# Minibinder variants against a phosphate ABC transporter substrate-binding protein

The target was a phosphate ABC transporter substrate-binding protein from Pseudomonadota.

Target sequence: MGRATTPTWLRLLALLLAGQLGTAAAETVVIVAADQPLASLSAEQVGELFLGKIGSHNAGTRLTPIDQAENSTVREEFYRKLTGKDAAQLTAYRARMLFTGRGEPPLESGDNDAVKRMVAAHAGLIGYIDRSAMDASVKVLLILR

Starting binder sequence: MSKFLKLKHKQQTLKRYIRAFKDFYKDYKKAKKSGGLSPAEEREYKSLMREMLKNFKKFLRSL

Folding the sequences together gives this model.
Amino acid sequence: MGRATTPTWLRLLALLLAGQLGTAAAETVVIVAADQPLASLSAEQVGELFLGKIGSHNAGTRLTPIDQAENSTVREEFYRKLTGKDAAQLTAYRARMLFTGRGEPPLESGDNDAVKRMVAAHAGLIGYIDRSAMDASVKVLLILR
Amino acid sequence: MSKFLKLKHKQQTLKRYIRAFKDFYKDYKKAKKSGGLSPAEEREYKSLMREMLKNFKKFLRSL
Repeated sequence: MGRATTPTWLRLLALLLAGQLGTAAAETVVIVAADQPLASLSAEQVGELFLGKIGSHNAGTRLTPIDQAENSTVREEFYRKLTGKDAAQLTAYRARMLFTGRGEPPLESGDNDAVKRMVAAHAGLIGYIDRSAMDASVKVLLILR
Repeated sequence: MSKFLKLKHKQQTLKRYIRAFKDFYKDYKKAKKSGGLSPAEEREYKSLMREMLKNFKKFLRSL
């Protein structure tokens, strides 16, 4: 009896599946100064804070959100994971908040390193970075997968 | 937040207002050109413009 051969379509399917396994999404971490006493925040609390819904965040906590630059892919992932908003929806939301006098958008910093340095140097700031950029200068409050 | 960071934040907010007014005007012109606006739609655009101007003047006074 001849040897059974693996059909070409099964080999193509296995190749497609193998390619898919290599595309894990980067994790985003929400950070504060290392000496911040707050241990954690929920995704809902972080989302409300960054969207400027004052009075919805943890009582007695005065954390000022800072954003990455407008063209940052880490920023796009952060708001998508946290709020479901894409870049266009976030832009429209921010414009509506300005027009109605309901709040100013967060201060924009730069990239992972700029946000990390600013958060580490200034008590009371909260930011987000790619998990790969984290170090001991900051403390993680929330991980977004 | 430090006075330097607060000033930087106000400067960024000013730029965002200017951009928002430019984008609003572009959207209005596009809507008018592509099919015109009903009287109700014109009123809505004018109402939003008034609200934008009111809040922008309030922001300018806060500088």

Every structure and binding outcome here was predicted by computation, not measured.

## Around target Leu98, Thr100 and Glu108

The first variant made the replacement Glu51Trp in binder helix 2, where the glutamate had only grazed target Phe99 and Thr100. The calculation disfavored it relative to the starting design, which remained the baseline. The tryptophan rested against target Thr100, and binder Tyr17 reached target Phe99. These added contacts did not explain the loss.

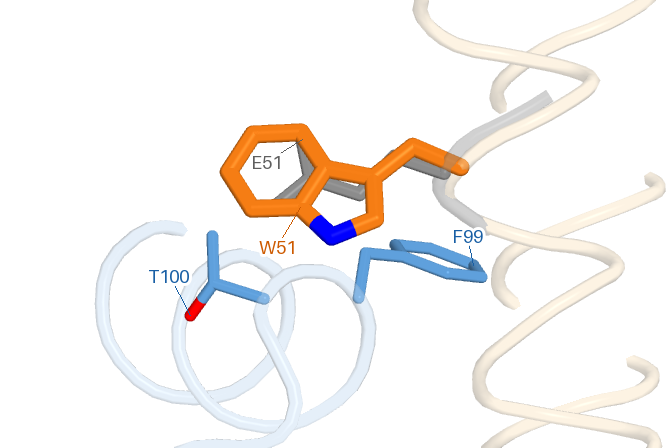
Glu51Trp beside target Phe99 and Thr100, with the old side chain gray, the new one orange and target residues blue. Each close-up shows one of several predicted models, with close polar atoms joined by dashes; the text goes by what most predictions agree on, which may be fewer bonds.

Tyr17Arg replaced a helix 1 tyrosine that lay against target Leu98 and hydrogen-bonded to its backbone. The result was a predicted loss. Arginine kept both interactions, although binder Asn55 lost touch with target Gly101. An aromatic ring may suit the nonpolar leucine better than a flexible, charged side chain does.

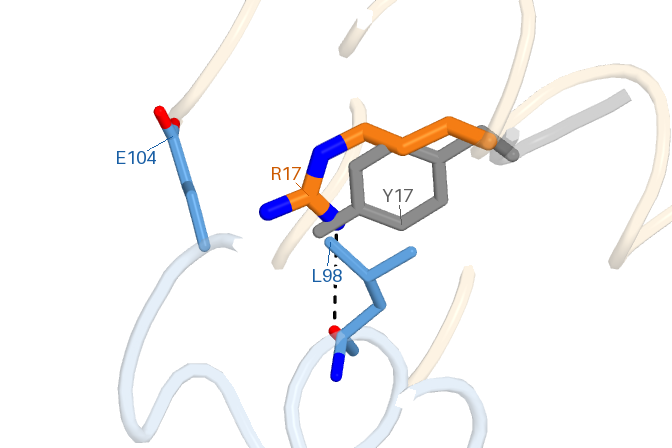
Tyr17Arg with target Leu98 and Glu104.

In helix 1, Gln12Val removed a glutamine that touched target Glu108 and hydrogen-bonded to its backbone. By the model, this variant was far less likely to bind. The complex could not be placed reliably, leaving its new contacts unknown. Valine has no hydrogen-bonding side chain and is a poorer helix former, and either property could have contributed.

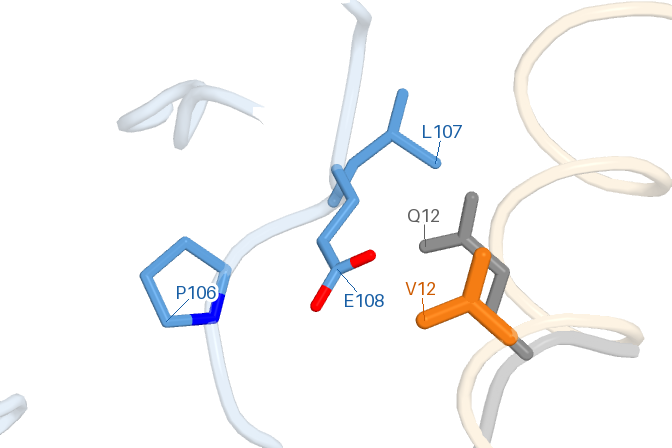
Gln12Val with target Pro106, Leu107 and Glu108.

## The target helix bearing Phe99 and the loop beyond it

Ala20Trp enlarged a helix 1 residue whose only target contact was Phe99. It brought a large predicted gain and became the baseline. The indole lay against target Thr91, Arg94, Ala95, Leu98, Phe99 and Pro105. Binder Phe24 also met target Phe99, and binder Met52 formed a backbone-to-backbone hydrogen bond with that residue. The broad ring probably buried a largely nonpolar surface that alanine could not reach.

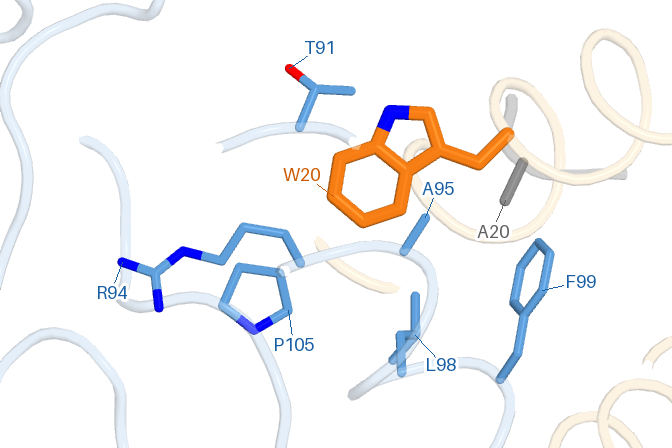
Ala20Trp with target Thr91, Arg94, Ala95, Leu98, Phe99 and Pro105.

On this baseline, Arg16Ile replaced a helix 1 arginine that leaned on target Pro105 and formed a salt bridge with target Glu108. The calculation strongly disfavored it. Isoleucine touched target Leu98 and Pro105, but the bridge was gone, as were the contacts of binder Trp20 with target Pro105 and binder Phe24 with target Phe99. Nonpolar contact apparently could not substitute for the charge pair.

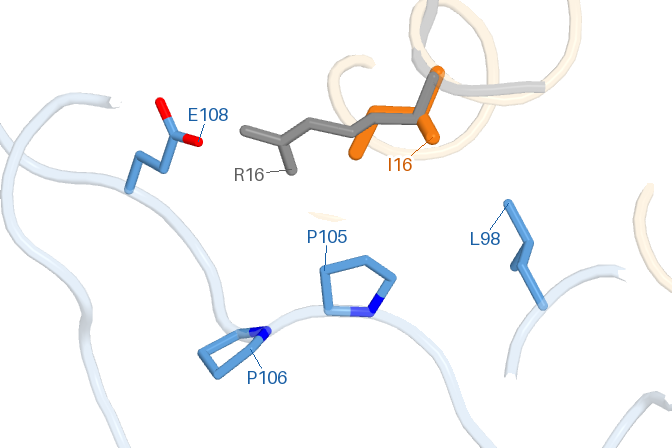
Arg16Ile with target Leu98, Pro105, Pro106 and Glu108.

Arg16Ser changed the same salt-bridging arginine, together with Phe59Leu at a helix 2 position that brushed target Glu104. A predicted loss followed. Serine held no lasting target contact, while leucine stayed as marginal as the phenylalanine had been. The missing salt bridge was the likelier cause, though the replacements were not tested separately.

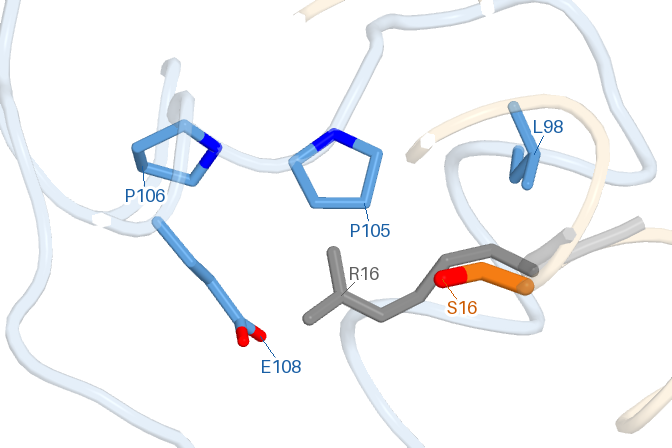
Arg16Ser with target Leu98, Pro105, Pro106 and Glu108.

Phe24Val shortened a helix 1 side chain that sat against target Phe99. The model rated the variant less likely to bind. Valine hardly reached Phe99, which also lost its contact with binder Leu48 and its backbone hydrogen bond with binder Met52. The larger ring probably helped hold a nonpolar cluster around the target phenylalanine.

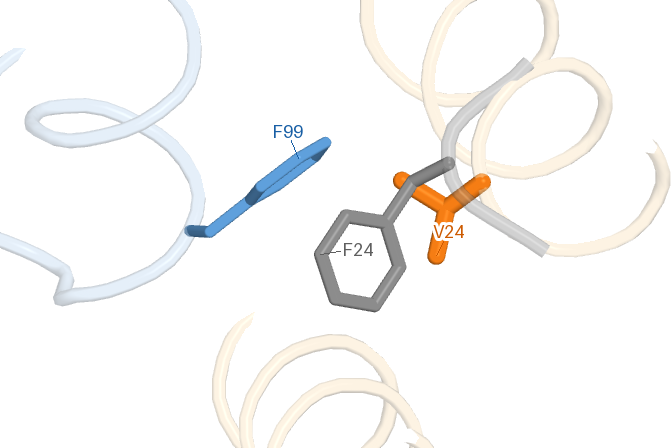
Phe24Val with target Phe99.

Trp20Thr and Phe21Ile came together in helix 1. The tryptophan had spanned the target surface from Thr91 to Pro105, while the phenylalanine had only skimmed target Phe99. The predicted loss was large. Threonine made faint contact with target Ala95, Leu98 and Phe99, and isoleucine had no consistent partner. Given the earlier comparison with alanine, removing the indole probably accounted for much of the effect.

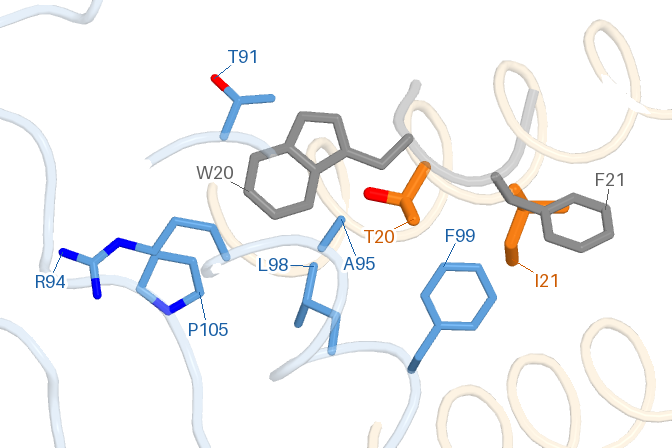
Trp20Thr and Phe21Ile with target Thr91, Arg94, Ala95, Leu98, Phe99 and Pro105.

## The target's helix end, Leu98 to Gly101

Glu51Gly removed a helix 2 side chain that, in this baseline, rested on target Thr100. The calculation disfavored the replacement. Glycine merely grazed target Phe99, and binder Leu48, Met52 and Asn55 each lost an interaction with this stretch of the target. Besides giving up the Thr100 contact, glycine may have loosened the helix.

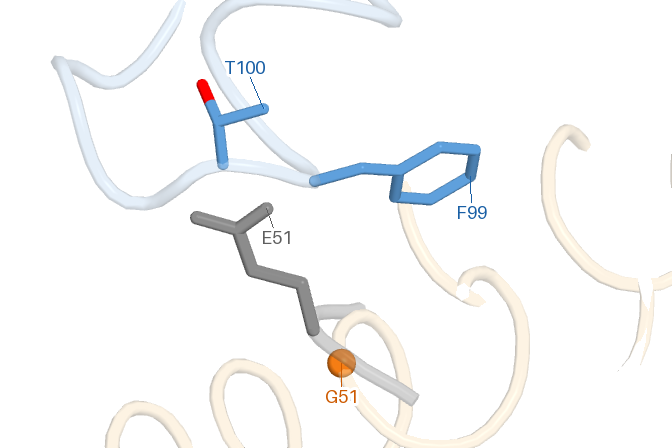
Glu51Gly with target Phe99 and Thr100.

Tyr17Met exchanged the binder tyrosine that touched target Leu98 and bonded to its backbone. This gave a predicted loss. Methionine contacted target Leu98 and Phe99 without the hydrogen bond, while binder Phe24, Leu48 and Glu51 lost target contacts. Since arginine had kept the bond and was also disfavored, the ring's shape seemed the better common explanation.

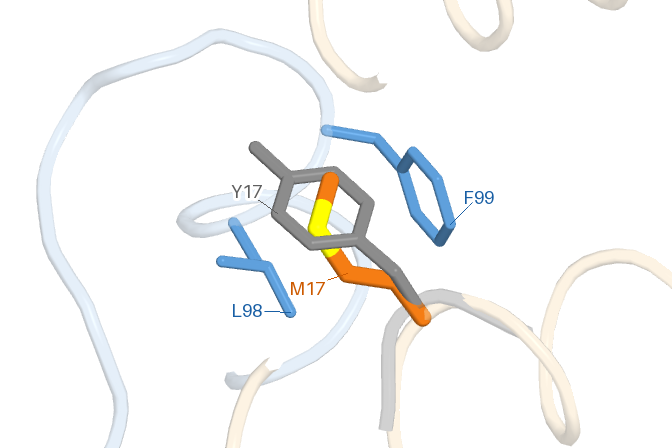
Tyr17Met with target Leu98 and Phe99.

The next variant combined Phe21Leu in helix 1 with Leu48Phe in helix 2. Both old residues met target Phe99, Phe21 only lightly. By the model, the pair was less likely to bind. Both new side chains touched Phe99, but that residue lost its contact with binder Phe24 and its backbone bond with binder Met52. A bulkier residue 48 may have crowded the cluster, although it was not tested alone.

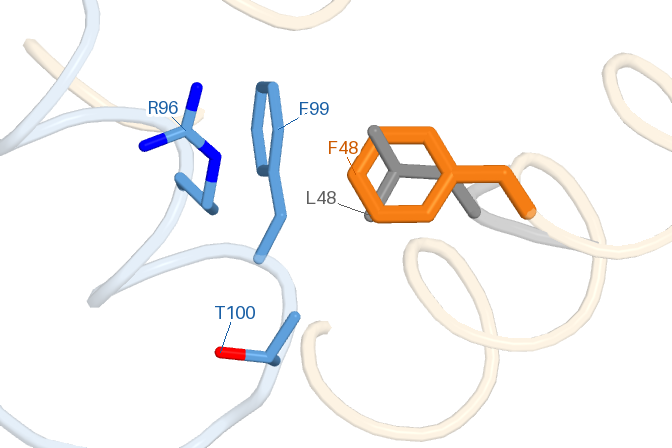
Leu48Phe with target Arg96, Phe99 and Thr100.

Asn55Ser shortened a helix 2 residue that hydrogen-bonded to the backbone of target Phe99 and touched target Gly101. It was disfavored by the calculation. Serine contacted Phe99 but bonded to the backbone of target Leu98 instead, and binder Trp20 drew away from target Thr91 and Pro105. The shorter donor may have shifted the binder and left the indole less well seated.

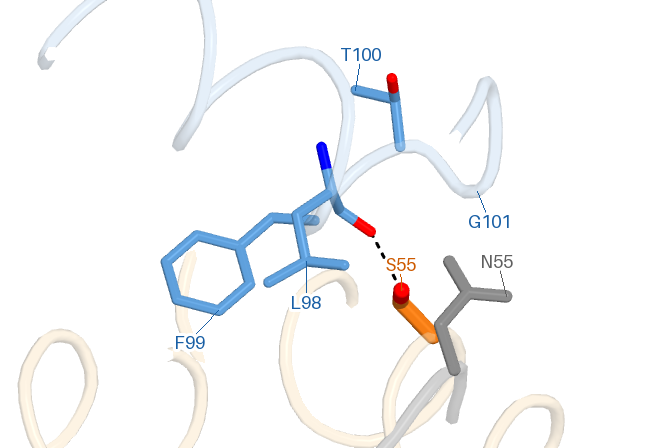
Asn55Ser with target Leu98, Phe99, Thr100 and Gly101.

## The target's Pro105 to Glu108 loop and the rim of Phe99

Lys8Leu replaced a helix 1 lysine lying against target Leu107. Predicted binding was essentially unchanged, and the baseline kept its lysine. Leucine made the same contact, suggesting that the hydrocarbon portion of the side chain mattered more here than its charge.

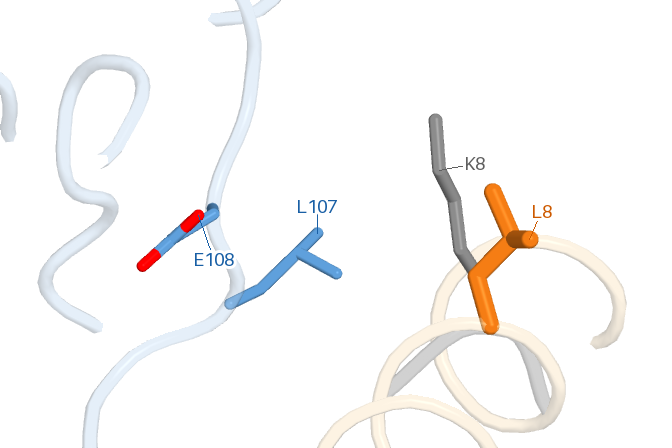
Lys8Leu with target Leu107 and Glu108.

Arg16Lys was paired with Met52Ala. The helix 1 arginine had touched target Pro105 and bridged to target Glu108, and the helix 2 methionine had met target Phe99 through both contact and a backbone hydrogen bond. The calculation favored the pair, which was carried forward as the baseline. Lysine preserved both of arginine's interactions, and alanine still touched Phe99 without the bond. Binder Tyr17 and Phe21 closed on target Phe99, and binder Thr13 reached target Leu98, though Tyr17 lost its hydrogen bond. A smaller residue 52 may have let the rings settle closer, but neither replacement could be credited alone.

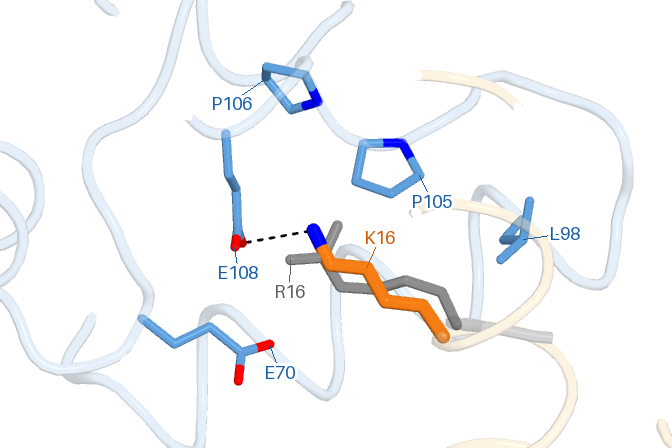
Arg16Lys with target Glu70, Leu98, Pro105, Pro106 and Glu108.

Phe21Leu was then made alone, at a binder position now in contact with target Phe99. The model saw little difference, so the baseline stood. Leucine retained the contact, and binder Tyr17 regained its bond to the backbone of target Leu98. Either nonpolar side chain appeared adequate here.

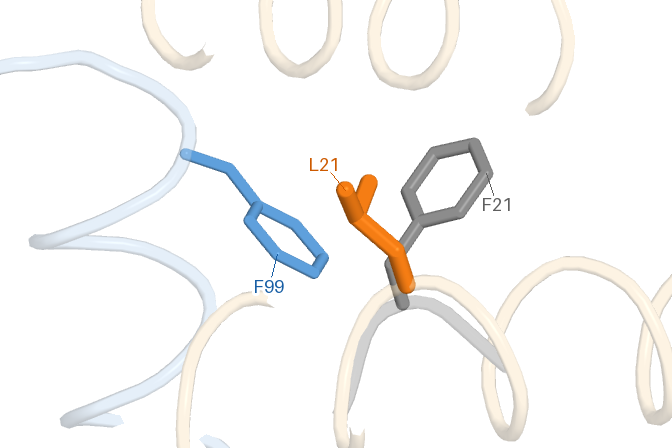
Phe21Leu with target Phe99.

Leu48Glu and Glu51Trp were combined in helix 2, where the leucine had brushed target Arg96, Phe99 and Thr100 and the glutamate had rested on Thr100. Together they produced a large predicted loss. Binder Glu48 found no stable partner, Trp51 kept the Thr100 contact, and binder Thr13 lost target Leu98. Glu51Trp had already been disfavored alone, and a charge at the edge of the nonpolar cluster may have added to the cost.

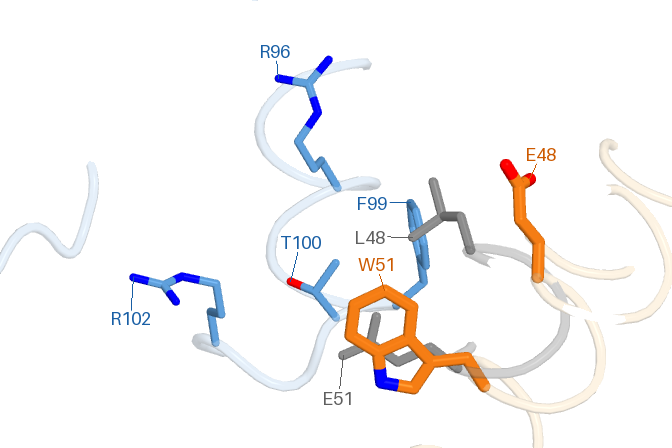
Leu48Glu and Glu51Trp with target Arg96, Phe99, Thr100 and Arg102.

## The whole interface

The best design carried Arg16Lys, Ala20Trp and Met52Ala. By the model it was far more likely to bind than the start, and its interface was predicted with confidence.

Final binder sequence: MSKFLKLKHKQQTLKKYIRWFKDFYKDYKKAKKSGGLSPAEEREYKSLMREALKNFKKFLRSL

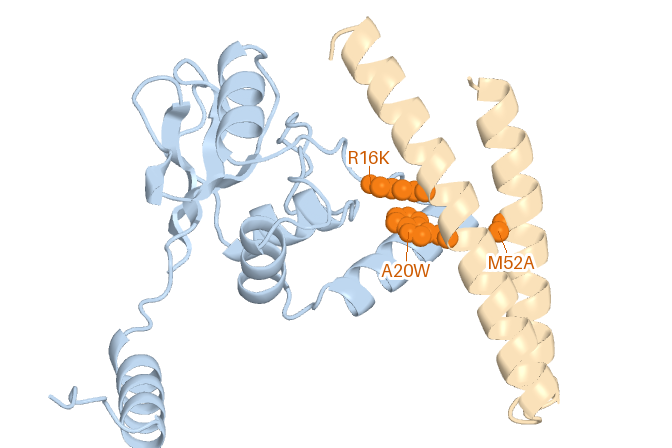
The final complex, with the target pale blue, the binder pale orange and the side chains that differ from the start as orange spheres.

The predictions favored a binder that enclosed target Leu98 and Phe99 with nonpolar side chains. Tryptophan at binder position 20 gave the clearest gain, supported by aromatic rings at 17 and 24. Position 21 accepted phenylalanine or leucine, and alanine at 52 was favored when it came with lysine at 16.

Around that core, the calculation preferred polar groups with sufficient reach: binder Gln12 for the backbone of target Glu108, a positive residue at 16 for the Glu108 side chain, and binder Asn55 for the backbone of target Phe99. Glutamate was preferred at binder position 51 beside target Thr100, while lysine or leucine at 8 served against target Leu107.

The changes to avoid, by these predictions, were shrinking binder residues 20 or 24, replacing the ring at 17, removing the charge at 16, shortening the amides at 12 or 55, and placing glycine or tryptophan at 51. Phenylalanine and glutamate at 48 were also disfavored, though each was tested only alongside another replacement.